# Mutations at a minibinder interface

The target is a rhodanese domain-containing protein from Trypanosoma.

Target sequence: MGQSTSYEELDRKRALNKFHMAALLKSKRSGKSENTFIVDVRDAFEVKRYGTIPFSVHIPSSEVRSAFRMSPTAFETKYKIRMPQASDKIVFFDQRHGRAATAVDVVEALGYRAATYFADGYNEWSKFTQGEQEEDL

Starting binder sequence: GDFSEDEVIAIIYMAVQKIERLKRKGKWTAEARKKLGKLYPLFSELAKSYPDSEIVQNLFEEYVSLLASQ

Backbone model:
Amino acid sequence: MGQSTSYEELDRKRALNKFHMAALLKSKRSGKSENTFIVDVRDAFEVKRYGTIPFSVHIPSSEVRSAFRMSPTAFETKYKIRMPQASDKIVFFDQRHGRAATAVDVVEALGYRAATYFADGYNEWSKFTQGEQEEDL
Amino acid sequence: GDFSEDEVIAIIYMAVQKIERLKRKGKWTAEARKKLGKLYPLFSELAKSYPDSEIVQNLFEEYVSLLASQ
Repeated sequence: MGQSTSYEELDRKRALNKFHMAALLKSKRSGKSENTFIVDVRDAFEVKRYGTIPFSVHIPSSEVRSAFRMSPTAFETKYKIRMPQASDKIVFFDQRHGRAATAVDVVEALGYRAATYFADGYNEWSKFTQGEQEEDL
Repeated sequence: GDFSEDEVIAIIYMAVQKIERLKRKGKWTAEARKKLGKLYPLFSELAKSYPDSEIVQNLFEEYVSLLASQ
């Protein structure tokens, strides 16, 4: 009972849904949540074809391990944002969720303690934002 | 209630979006404010249940701000 519940609770804390993402974007638009980083791990063709989520930095999944092993100066030079500290929240996303979940495992092994992923992914995000836009009409 | 953090976020987010839509459409009437304002005691308790959730706290603050403004 307790061990099974604790394990499932930990898994859920590592995954965010579209409402979490939307709320995070609202927070960032108001100048808050500066220590929460959003990372798009899709490849360059996916980003070019479909666009990305606002406030995100693009670090393809193949680069995640090397990127988070850089010096802070090298990271900032390459990605144009300051390097997250080990205690900063990092939300990875891809088209669905597999590469993002893997990226969480990668940076956790490097000592990042608050990494998580957007489980709905860009496919669901684009549908969600389209639906909100249509309700405004 | 025993709402999970995910459920609290969804509940408060949907109310915030509803208020924003009503304001954009020019339908933020006194009646709408009264109806959505009735959620305040529930949302206050839900926010207190997750005091360390930046997302929950930010959503609740936004709800209060939107409820109070024209």

All structures and outcomes here come from comparing computed predictions, not from measurement.

## Helix 1 and its partners on helix 3

The first design carries binder mutations Y13W and E20L. Versus the starting incumbent, it is predicted to bind far more weakly. Binder Tyr13 originally sits among target Phe19, Ala22, Lys26 and Phe128 and hydrogen-bonds to target Glu132, while binder Glu20 forms a salt bridge with target Lys26. The mutations remove both the hydroxyl and the charge, but the variant cannot be placed reliably, and neither can be blamed alone.

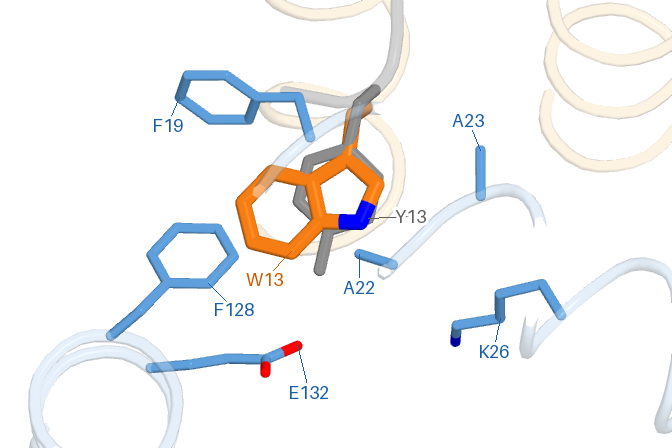
Y13W near target Phe19, Lys26 and Glu132, with the old side chain gray, the new one orange and target residues blue. Only one of the repeated predictions is pictured each time, with dashes for its possible hydrogen bonds; the text counts only contacts that most of the models share.

Scoring of I9T with E61W places the design far below the incumbent in predicted binding. Binder Ile9 had rested against target Phe19 and His20, and binder Glu61 had paired with target Lys32. No dependable arrangement emerges, so lost hydrophobic surface and lost charge are only possible causes.

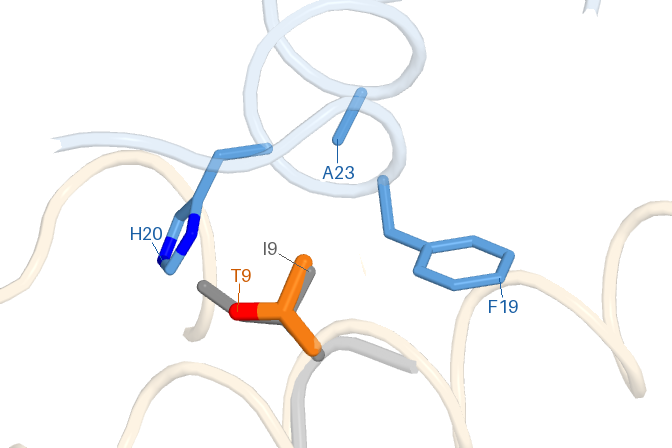
I9T beside target Phe19, His20 and Ala23.

In terms of binding, D6Y is expected to make the binder inferior to the incumbent. Binder Asp6 hydrogen-bonds to target His20, whereas tyrosine leans on that ring and bonds to the backbone of target Ala15. The new contacts apparently do not compensate for the original polar one.

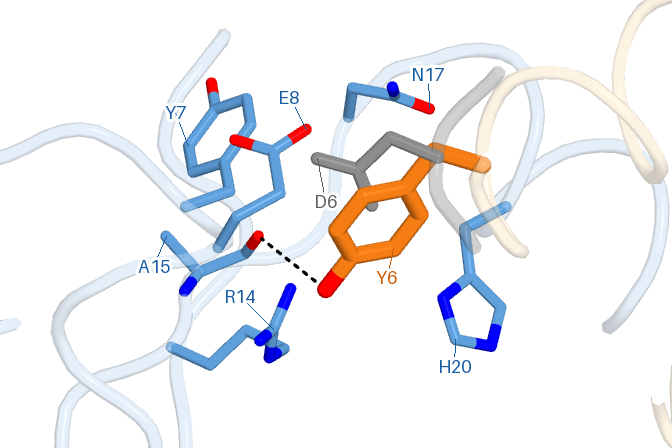
D6Y near target Ala15, Asn17 and His20.

The design with F3Y and E61D is predicted to bind about as well as the incumbent, which is retained. Neither aromatic residue at binder loop position 3 steadily touches the target. The shorter Asp61 loses the salt bridge to target Lys32, suggesting that this pair contributes little.

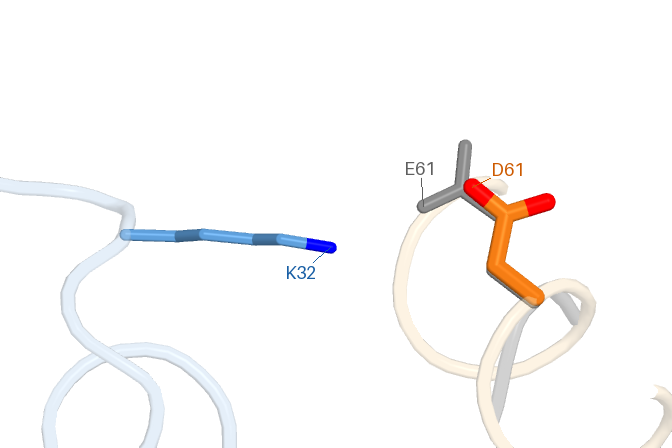
E61D near target Lys32.

Computed scoring puts K25E below the incumbent. Binder Lys25 hydrogen-bonds to the backbone of target Glu135 and lies against target Asp136; glutamate keeps neither contact, plausibly because this acidic stretch repels it. Binder Gln17 also loses its hydrogen bonds to target Lys26 and Glu132, and binder Tyr13 parts from target Phe128.

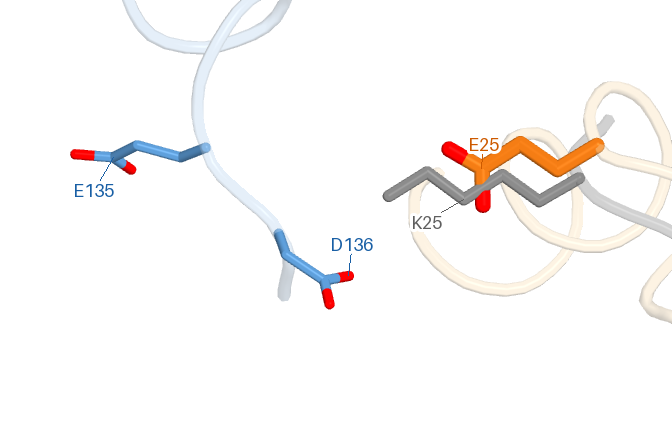
K25E beside target Glu135 and Asp136.

Together, D6S and I9F are expected to leave the binder far inferior to the incumbent. Both original residues meet target His20, and the variant has no trustworthy placement. Phenylalanine may fit poorly where isoleucine lay against target Phe19, but its effect cannot be separated from that of the serine.

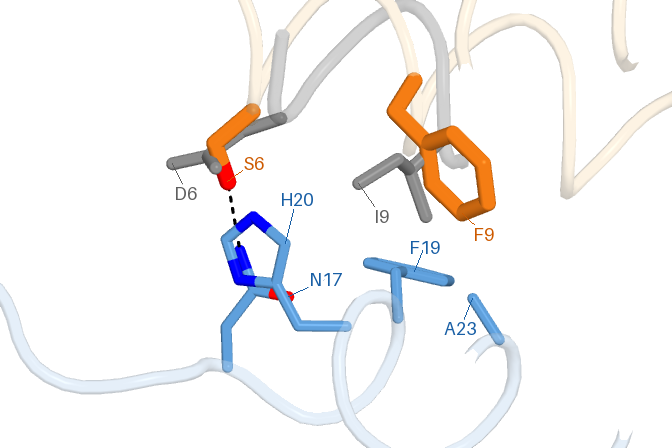
I9F and D6S near target Asn17, Phe19 and His20.

Versus the incumbent, the design with Q17G and I55F has far weaker predicted binding. Binder Gln17 had bonded to target Lys26 and Glu132, and binder Ile55 had nestled against target Ala23 and Leu24. Glycine may destabilize the helix and phenylalanine may crowd its neighbors, though the modelled complex is too uncertain to show either.

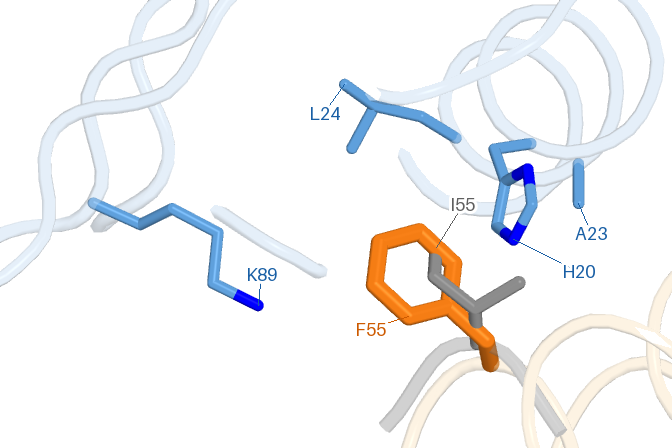
I55F near target His20, Ala23 and Leu24.

Scoring of D6T with K25Y places predicted binding below the incumbent's. Binder Thr6 loses the bond to target His20 and only grazes target Asn17. Binder Tyr25 leaves the acidic residues for target Leu137, while binder Arg21 trades its salt bridge with target Glu135 for a backbone hydrogen bond. Weakened polar contacts at either end of the helix could account for the decline.

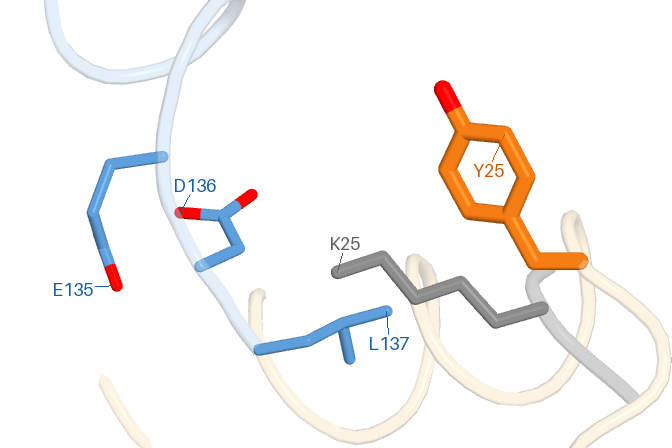
K25Y beside target Glu135, Asp136 and Leu137.

## Around target Phe19 and Ala23

For binding the target, A10K is predicted to make the design far superior to the incumbent, and it is carried forward. Both alanine and lysine at binder position 10 touch target Phe19, so the contacts do not explain the gain. Lysine's long hydrocarbon stem may cover more of the ring, or its charge may interact favorably with it.

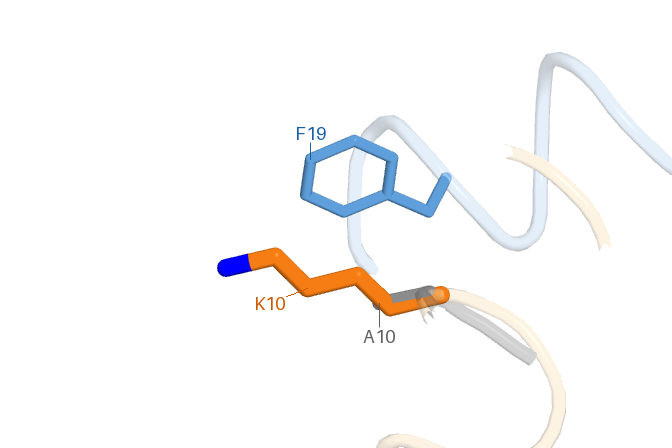
A10K beside target Phe19.

Versus the new incumbent, the L59F design is predicted to bind far more weakly. Binder Leu59 fits against target Ala23, and with phenylalanine no credible docking is found. Alanine lets helices approach closely, which probably leaves little room for a rigid ring.

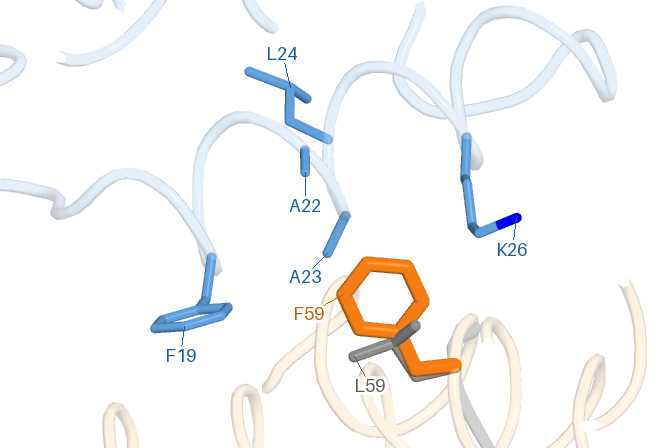
L59F, laid onto the earlier design's pose, near target Ala22, Ala23 and Lys26.

Computed scoring ranks I9L with I55S far below the incumbent. Binder Leu9 still meets target Phe19 and His20. Binder Ile55 spans target His20, Ala23 and Leu24 in the incumbent, but serine reaches only the histidine, and binder Asn58 loses its hydrogen bond to target Ser27. Lost hydrophobic contact is a likely cause, despite new polar contacts elsewhere, although neither mutation is tested alone.

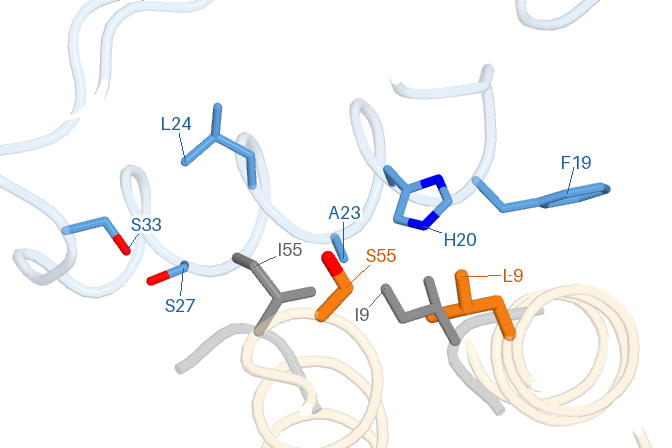
I55S and I9L near target Phe19, His20, Ala23 and Leu24.

## Target Lys26 and the helix 3 edge

E20K is expected to make the binder far inferior to the incumbent. The salt bridge from binder Glu20 to target Lys26 gives way to two neighboring positive charges, and binder Val16 loses contact with the same lysine. Binder Glu62 picks up a bridge to it, but this apparently cannot offset the repulsion.

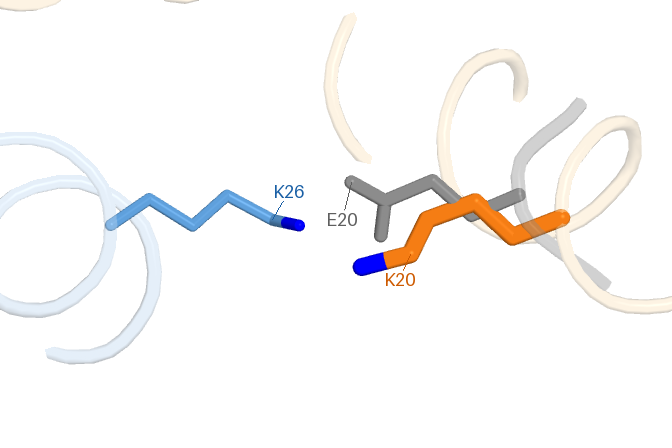
E20K beside target Lys26.

Set against the incumbent, the I55W design has much weaker modelled binding. Tryptophan retains target His20 and Leu24 and reaches target Leu16, but leaves target Ala23. Along helix 3, binder Asn58 and Glu61 lose their bonds to target Ser27 and Lys32, while binder Glu54 gains a bridge to target Lys89. The large ring seems to shift how this helix sits.

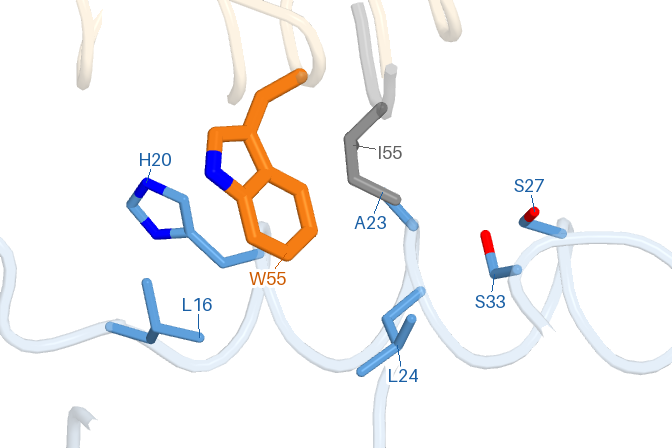
I55W among target Leu16, His20, Ala23 and Leu24.

Scoring of E54D places it below the incumbent in predicted binding. Binder Glu54 touches and hydrogen-bonds to Ser33 in a target loop, whereas aspartate makes no lasting contact. Since the charge is unchanged, reach is probably what matters.

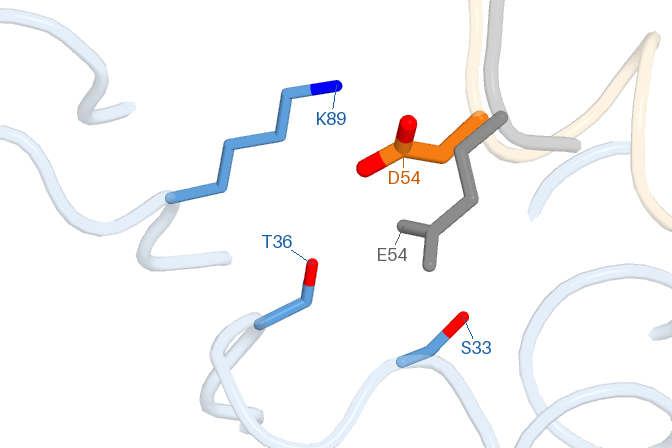
E54D near target Ser33, Thr36 and Lys89.

## The target-facing side of helix 1

In terms of predicted binding, M14L with Q17K makes the design superior to the incumbent, and both mutations are carried forward. Binder Met14 has no steady contact in the A10K background, while leucine meets target Phe19. Binder Lys17 gives up glutamine's hydrogen bonds and only brushes target Glu132 and Asp136, and binder Glu62 gains a salt bridge to target Lys26. Better coverage of the ring, positive charge near the acids, or both may be responsible.

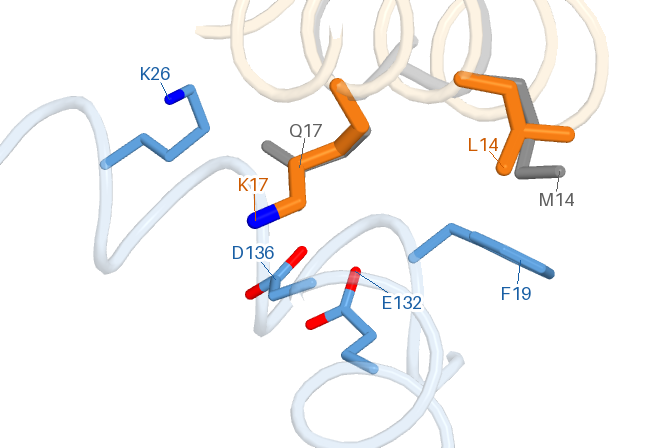
Q17K and M14L near target Phe19, Lys26, Glu132 and Asp136.

Versus this incumbent, the design with E5V and K17P is predicted to bind far more weakly. Binder Glu5 had only skimmed target His20, and binder Lys17 was also in light contact, yet the variant's position on the target becomes uncertain. Proline lacks a backbone hydrogen-bond donor and may disrupt helix 1, though a contribution from valine is not excluded.

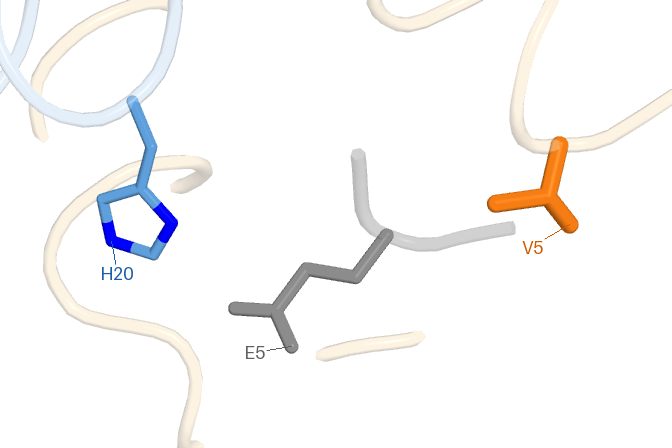
E5V, laid onto the earlier design's pose, near target His20.

Computed scoring puts Y13L far below the incumbent. Binder Tyr13 links target Phe19, Ala22 and Lys26 with target Phe128 and Glu132, which lie far away in sequence. Leucine keeps only target Phe19 and cannot form the hydrogen bond, and binder Leu14 loses its own contact with that ring. Tyrosine's length, flat surface and polar tip appear to suit this site better than hydrophobicity alone.

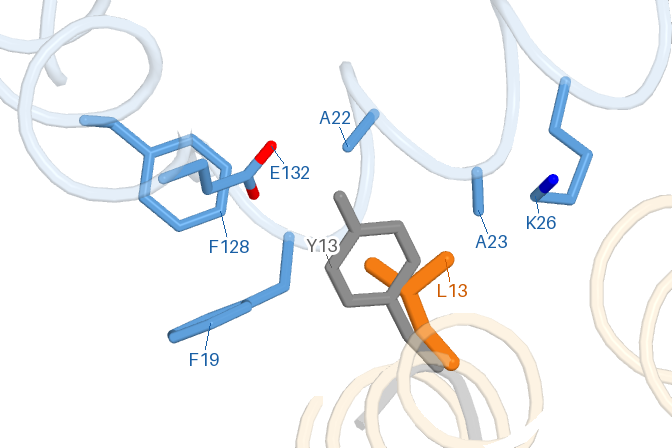
Y13L near target Phe19, Ala22, Lys26, Phe128 and Glu132.

## The interface as a whole

The best design combines A10K, M14L and Q17K. Its interface is confidently modelled, and its predicted binding is far better than that of the starting binder.

Final binder sequence: GDFSEDEVIKIIYLAVKKIERLKRKGKWTAEARKKLGKLYPLFSELAKSYPDSEIVQNLFEEYVSLLASQ

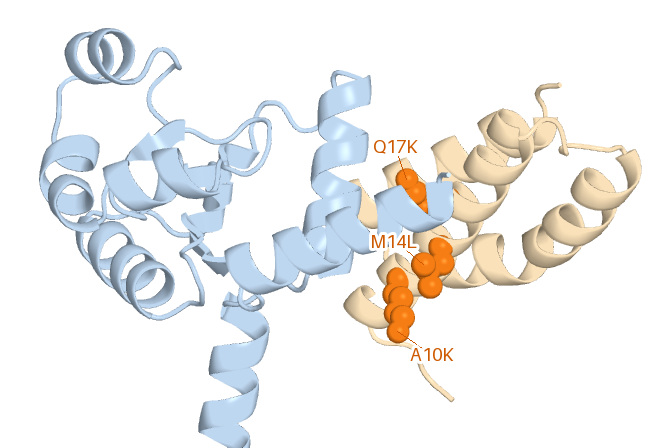
The final complex, with the target pale blue, the binder pale orange and the side chains changed by A10K, M14L and Q17K as orange spheres.

The predictions favor a closely fitted core around target Phe19 and Ala23. Binder Ile9, Lys10, Tyr13 and Leu14 surround the phenylalanine, with lysine at position 10 giving the only gain traced to a single mutation and tyrosine also bonding to target Glu132. Binder Ile55 and Leu59 cover the alanine with medium-sized aliphatic side chains.

Around this core, they favor complementary charge and sufficient reach. Binder Glu20 pairs with target Lys26, binder Arg21, Arg24 and Lys25 face target Glu135 and Asp136, and binder Glu54 extends to target Ser33. The bridge from binder Glu61 appears dispensable.

The changes to avoid in the binder are charge reversals at 20 or 25, bulky rings at 6, 55 or 59, and shorter side chains at 13 or 54. Substitutions at 9, serine at 55, and glycine or proline at 17 also look unfavorable, although that evidence comes only from paired mutations.